The target was a DUF4174 domain-containing protein from Cyclobacteriaceae.

Target sequence: MPYFMLIFVLFAFWPKEKPKTLEDFRWKNRLLLYFGQEIEKGWNIEDNLAEEINERKLVYLVFTDSLISNQELDFSKEYIISLQKKYAMGAKGPCWVLIGLDGGVKMRKEDVLGWDLVFKTIDAMPMRQSEIRRRGKL

Starting minibinder sequence: EEEDEFTEEEKKQFAKINDLAFNKGDFEEAKKLAREYGLEDHVRFLESMQALVKGDENGSFDFFPYAQ

Predicted structure:
């Protein structure tokens, strides 16, 4: 067996726990759920934007024909449908939902995505303020 | 763990305040409770969210999933 094949087998056995529900993110990540068809303008994520997203522990879930995320997920089709029913509520245009670390919705808008508003809202959150202070950023 | 070390009690306090505000729409009770816990950052956050809702002239902002 080539050494390369053994390395792949070891990685295949490495235990990984992919999130199965939004509850798996509670107290770990903030969530941004997006429902709509206009993904290219708001979702062209360059390195600077990606760094701002990651600094805030933000996981995004983009619900179009498929589910796009900056996190590997193990969501069932039934669960994905339930999320669309619960959070999009049949909205005809773009709709996004911001969920805090406690798993509760903090903002829902039927509008195009506005990253400035998302980041401003997160940065006002008390746990985000605590994260900033702990990192020594005055 | 050193960073983001919120105790279970702190997590319960945060969740209780946020439930009052964002699930029940009772921002005044949520702020009162936050003040009682000494969580001034939380009071300011709730005030900023109230201002956003008050400034929403089209009524497009809500606190789904508990709207209606």
């Amino acid at each position: 067996m080539p050494y390369f094949m053994l390395i792949f087998v070891l990685f295949a056995f490495w235990p990984k726990e992919k999130p199965k529900t939004l509850e798996d993110f509670r107290w770990k990540n903030r969530l941004l759920l997006y429902f709509g068809q206009e993904i290219e303008k708001g979702w062209n994520i360059e390195d600077n934007l990606a760094e701002e997203i990651n600094e805030r522990k933000l996981v995004y879930l983009v619900f179009t024909d498929s589910l796009i995320s900056n996190q590997e997920l193990d969501f069932s089709k039934e669960y994905i449908i339930s999320l669309q029913k619960k959070y999009a509520m049949g909205a005809k245009g773009p709709c996004w939902v911001l969920i805090g670390l406690d798993g509760g919705v903090k903002m829902r808008k039927e509008d195009v995505l506005g990253w400035d508003l998302v980041f401003k809202t997160i940065d006002a959150m008390p746990m985000r303020q605590s994260e900033i202070r702990r990192r020594g950023k005055l | 763990e050193e960073e983001d070390e919120f105790t279970e009690e702190e997590k319960k306090q945060f969740a209780k305040i946020n439930d009052l505000a964002f699930n029940k729409g009772d921002f005044e009770e949520a702020k009162k409770l936050a003040r009682e816990y000494g969580l001034e950052d939380h009071v300011r956050f709730l005030e900023s969210m109230q201002a956003l809702v008050k400034g929403d002239e089209n009524g497009s902002f809500d606190f789904f999933p508990y709207a209606q």

All the structures and changes in binding described here came from prediction, not from measurement.

The first design examined F45W, and predicted binding was greatly diminished relative to the starting sequence, which served as the reference until a design improved on it. F45, in the binder's third helix, had packed against target K106, A124, M125 and P126. With tryptophan there, the binder could no longer be placed reliably on the target, which suggested that the site fitted a phenyl ring too closely to accept an indole.

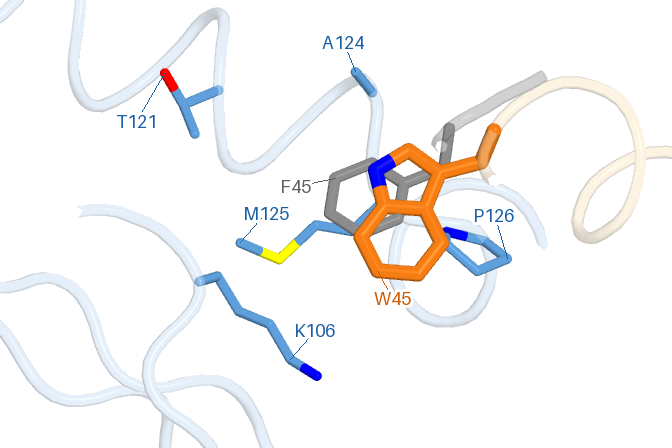
F45W beside target K106, A124, M125 and P126, with the old side chain in gray, the new one in orange and target residues in blue. These views use one predicted model apiece and draw its polar contacts as dashes; a bond that most other predictions lack is treated as absent in the text.

The effect of F6W/F22H/H42L on predicted target engagement was a large reduction, with no dependable binding mode. In the reference, the binder's loop residue F6 lay against target M127 and S130, F22 in its first helix against target K106, and H42 in its third helix against target P126. Three packing contacts had changed in size or polarity at once, so this design alone could not apportion the blame.

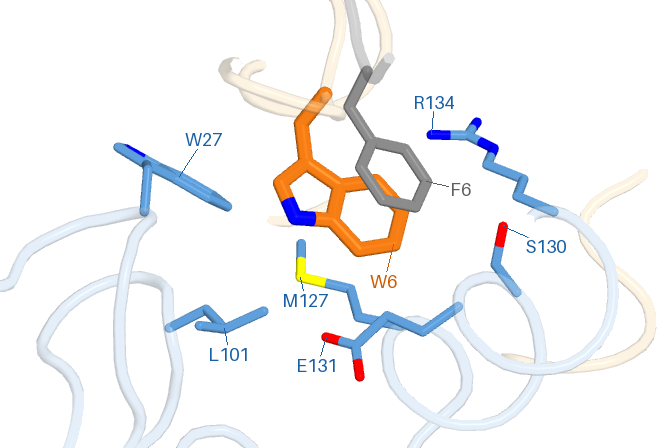
F6W with target W27, M127, S130 and E131.

When F22E was tested, it came out behind the reference in predicted binding. The glutamate still lay along target K106 and added a salt bridge to it, but also brought a negative charge close to target D102. The binder shifted, so that its F6 reached target E131 while its M49, L52 and F64 lost their contacts with target T121, L117 and Y87, respectively. Repulsion and lost packing probably outweighed the new ion pair.

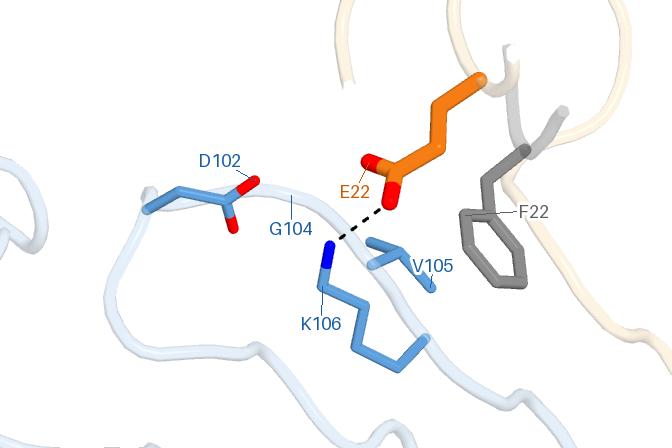
F22E with target D102, G104, V105 and K106.

Summed up briefly, the prediction for H42L was much worse. This replacement alone left the complex without a trustworthy arrangement, so it could have accounted for the earlier triple's result. Histidine had rested against target P126, and I suspected that a flat ring suited the proline better than a branched side chain did.

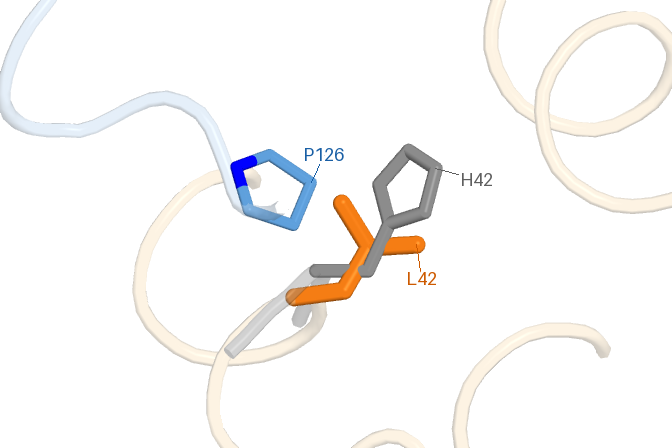
H42L near target P126, with the variant superimposed on the reference pose.

The next design carried A15N/D62H, and modelled binding was sharply diminished, with no convincing placement of the binder. A15, in the first helix, had only grazed target D102. D62, in the binder's C-terminal loop, had held target R108 through both a salt bridge and a main-chain hydrogen bond. Removing that negative charge seemed the likelier cause, although the two replacements were not separated.

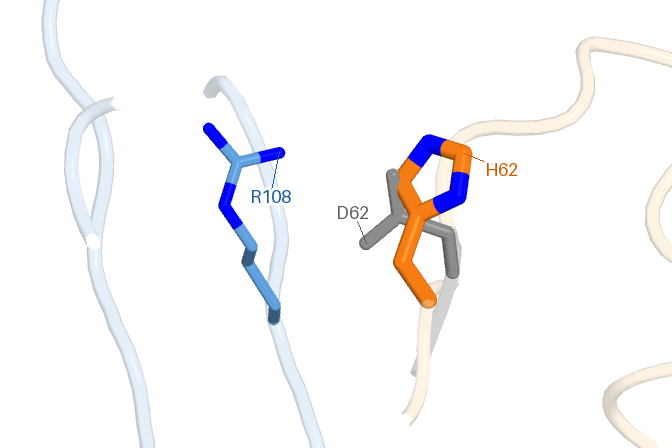
D62H beside target R108.

With F6L/L52V, predicted engagement fell far below that of the reference, and the docking was again uncertain. Both replacements shrank hydrophobic side chains: F6 had covered target M127 and S130, and L52, in the third helix, had reached target L117. Valine is shorter than leucine and less comfortable in a helix, which may have mattered, but it was not tested alone.

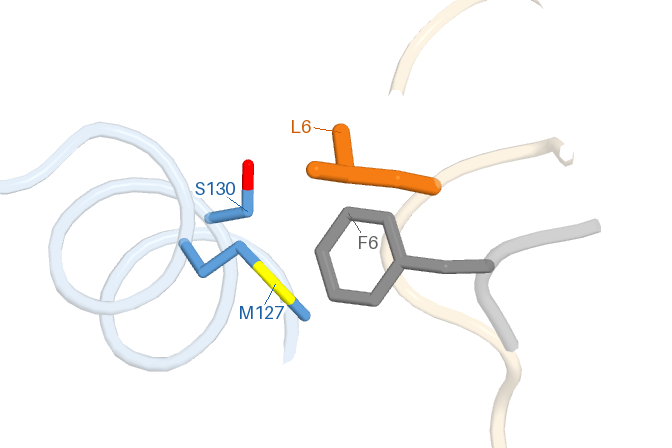
F6L with target M127 and S130.

Put to the test, S48F came out ahead of the reference in predicted binding. The serine, in the third helix, had scarcely reached target A124, whereas the phenylalanine lay across K120, T121 and A124 of a target helix. The ring presumably buried nonpolar surface that serine had left open, including the lysine's methylene groups and the methyls of threonine and alanine. S48F was carried forward in the new reference.

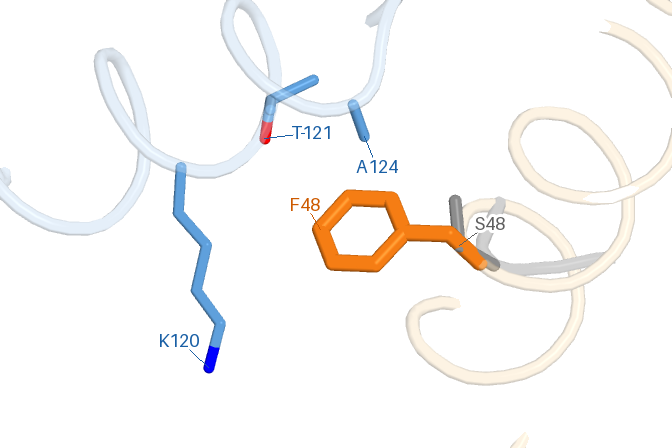
S48F with target K120, T121 and A124.

In short, K11R/F22E was predicted to be much worse. Arginine in the first helix kept the lysine's contact with target W27. E22 again formed a salt bridge with target K106 close to the like charge of target D102, this time without packing on the lysine. Elsewhere, binder F61 and F64 picked up target W96 and K106, respectively, but binder R44 came near the similarly charged target R133. The result agreed with the earlier cost of F22E, without clearing K11R.

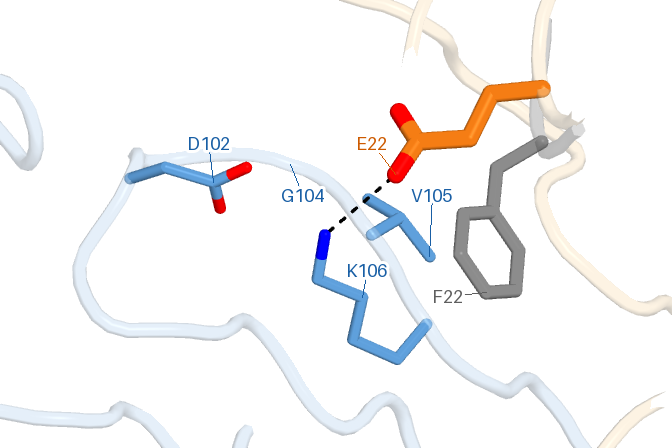
F22E among target D102, V105 and K106.

A15I/S60N was examined next, and predicted binding was enhanced. Isoleucine in the first helix reached target W27, where alanine had made no persistent contact in the reference. In the C-terminal loop, asparagine lay against target K109 just as serine had, while binder D41 lost a contact with target Q129. New hydrophobic packing on the tryptophan was the most visible explanation, though neither replacement was isolated. Both passed into the reference.

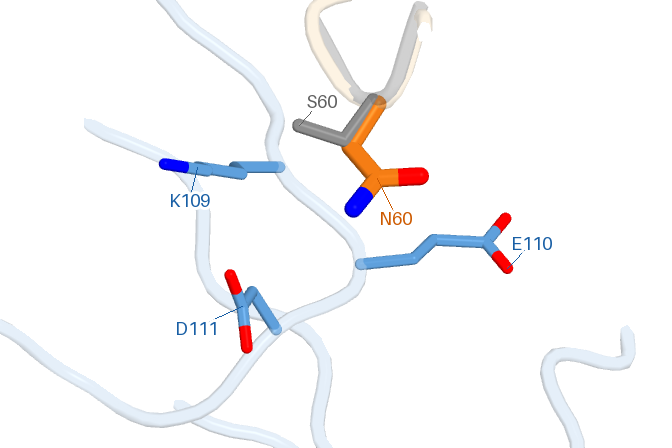
S60N with target K109, E110 and D111.

The effect of F14H/F22Q/F45L on computed engagement was a steep drop, leaving no well-defined complex. Three binder phenylalanines went together: F14, in the first helix, from target M127; F22 from target K106; and F45 from its seat between that lysine and target A124 to P126. Two polar side chains and a smaller aliphatic one probably could not replace so much aromatic packing, but their individual costs remained unknown.

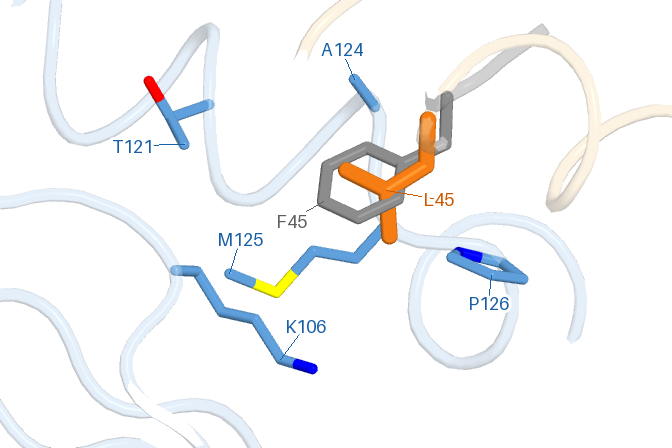
F45L with target K106, A124, M125 and P126.

When F6L/F61I/P65E was modelled, it finished ahead of the reference. All three positions lay in binder loops. L6 kept target M127 and exchanged S130 for W27, I61 kept target M107 and K109 but gave up L117, and E65 made no lasting contact where proline had brushed target M89. Binder N60 gained hydrogen bonding to the backbone of target E110, and F64 gained target K86, while Y66 left target V105.

A better-seated C-terminal loop may have explained the gain, but no single replacement could be credited. The tolerance of F6L here also pointed toward L52V as the problem in the earlier pair, although the backgrounds differed. All three replacements joined the reference.

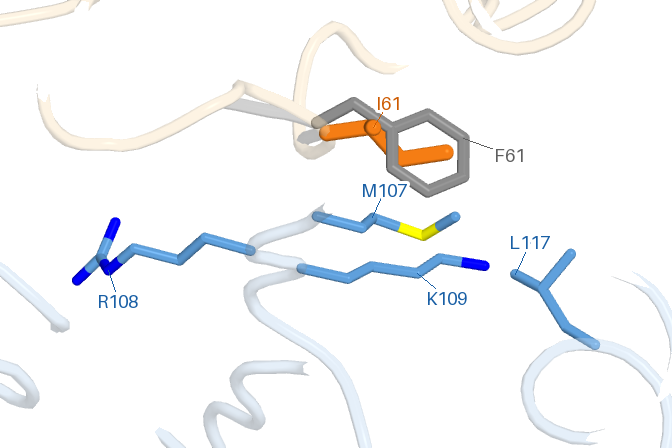
F61I with target M107, R108, K109 and L117.

In a word, the prediction for Q68N was neutral. Neither amide at the binder's C-terminus made sustained contact with the target, so shortening the side chain had little to disturb. The reference kept Q68.

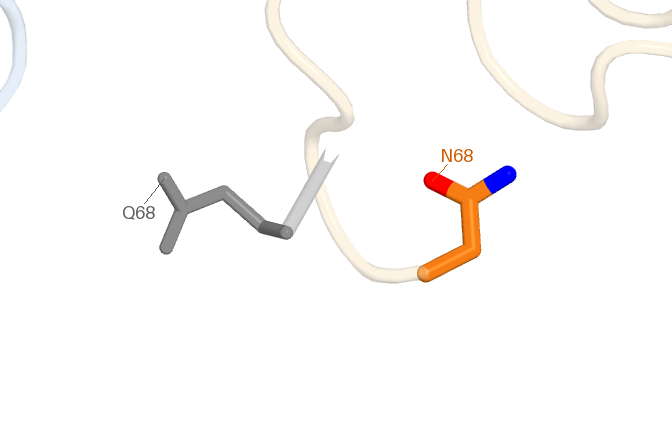
Q68N, with the old binder overlaid on the new pose and no target residue near enough to draw.

Another design examined F22L/I61L/D62Y, and expected binding was greatly diminished. L22 still touched target K106, and L61 kept target M107 but not K109. Y62 packed against target M89 and R108 and hydrogen-bonded to the arginine, but the aspartate's salt bridge and main-chain pairing were gone. In the third helix, F45, M49 and L52 also lost target K106, T121 and M107, respectively. As with D62H, I suspected the missing aspartate, though again it had not been replaced alone.

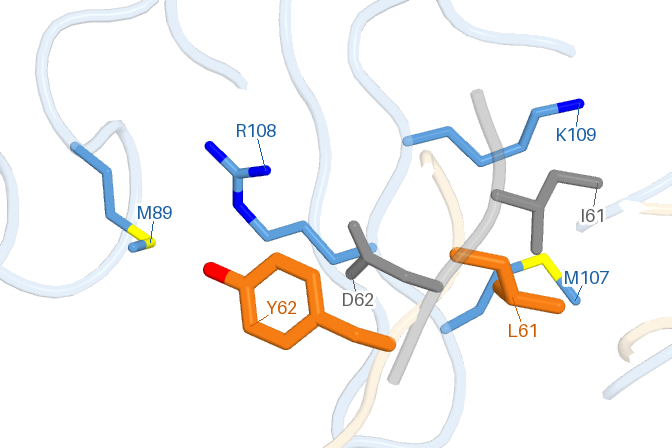
D62Y and I61L with target M89, M107, R108 and K109.

For L52N/I61W, predicted engagement was reduced relative to the reference. L52 had packed against target M107 and L117, and I61 against target M107 and K109, but neither new residue held a stable contact. Binder N60 and D62 also lost their main-chain bonds to target E110 and R108, along with the salt bridge to that arginine. Asparagine probably suited the hydrophobic patch poorly, and tryptophan may have been too bulky for the loop to lie along the target strand.

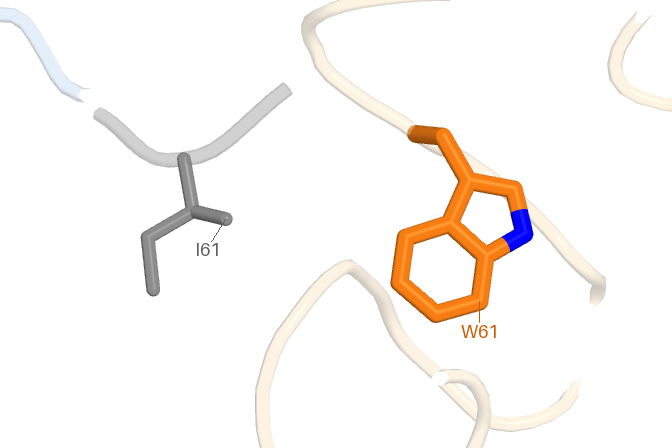
I61W, with the old binder overlaid on the new pose and no target residue within drawing range.

On testing, D4E/F45M/N60H came out far behind the reference in predicted binding. In the N-terminal loop, E4 formed a salt bridge with target R133 in place of R134. M45 retained target A124, M125 and P126 but missed K106, and H60 touched target E110 without the asparagine's hydrogen bonds or its packing on target K109. Either loss could have contributed, and the first fitted a preference for phenylalanine at binder position 45.

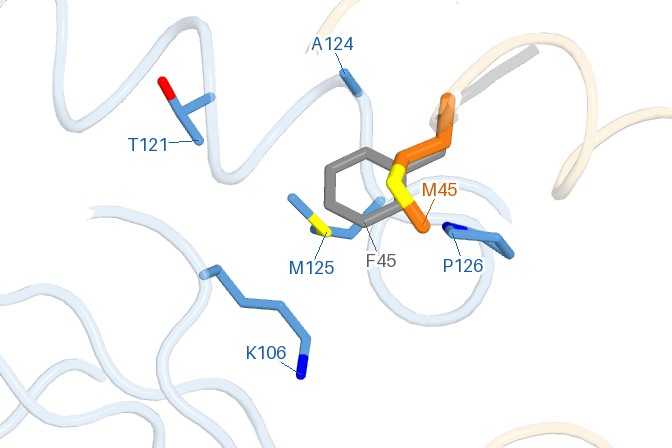
F45M with target K106, A124, M125 and P126.

If I had to sum up K11M/H42M, the prediction was much worse. The methionines preserved the contacts with target W27 and P126, respectively, while binder N18 gained a hydrogen bond to target K106 and D62 added packing on target R108. The contacts did not explain the loss, although it echoed the earlier sensitivity at H42.

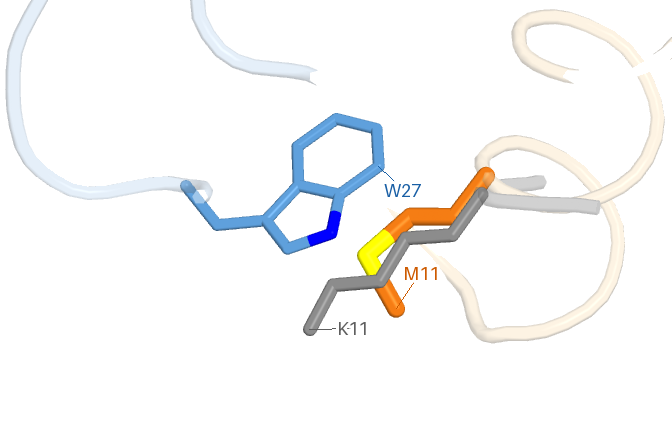
K11M beside target W27.

The best design overall carried F6L/A15I/S48F/S60N/F61I/P65E and was predicted to bind far better than the starting one, through a confidently modelled interface.

Final sequence: EEEDELTEEEKKQFIKINDLAFNKGDFEEAKKLAREYGLEDHVRFLEFMQALVKGDENGNIDFFEYAQ

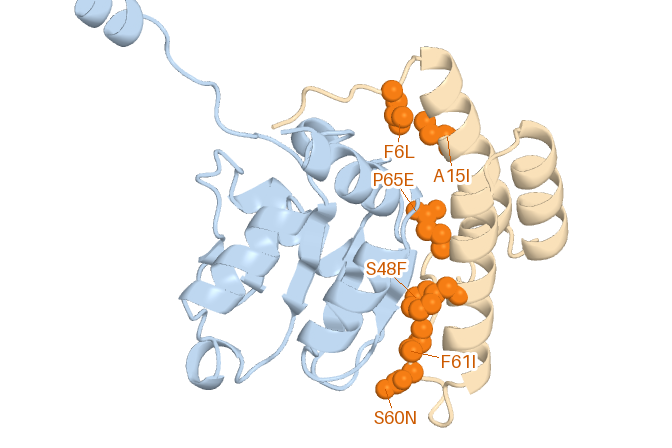
The whole final complex, with the target in pale blue, the binder in pale orange and side chains that differ from the start as orange spheres.

Taken together, the predictions favored a largely hydrophobic helical face. In the binder's third helix, that meant phenylalanine at 45 between target K106 and P126, histidine at 42 against that proline, a ring at 48 over target K120, T121 and A124, and nonpolar M49 and L52 around target M107. S48F was the only gain traceable to one replacement. Nearer the N-terminus, the favored binder placed aliphatic L6 and I15 against target W27, F14 against target P126 and M127, and F22 along target K106.

The predictions also favored a loop running beside the target strand, with binder N60 and D62 bonded to the backbone of target E110 and R108, D62 matching the arginine's charge, and I61, F63 and F64 supplying packing. Binder D4 and D41 paired with target R134 and R133, and binder N18 bonded to target D102, though none of these was probed alone. The clearest things to avoid were tryptophan at binder position 45, leucine at 42 and an acid at 22, where target D102 lay beside the lysine. Combined replacements argued more tentatively against losing D62, making 52 smaller or polar, or putting an indole at 61.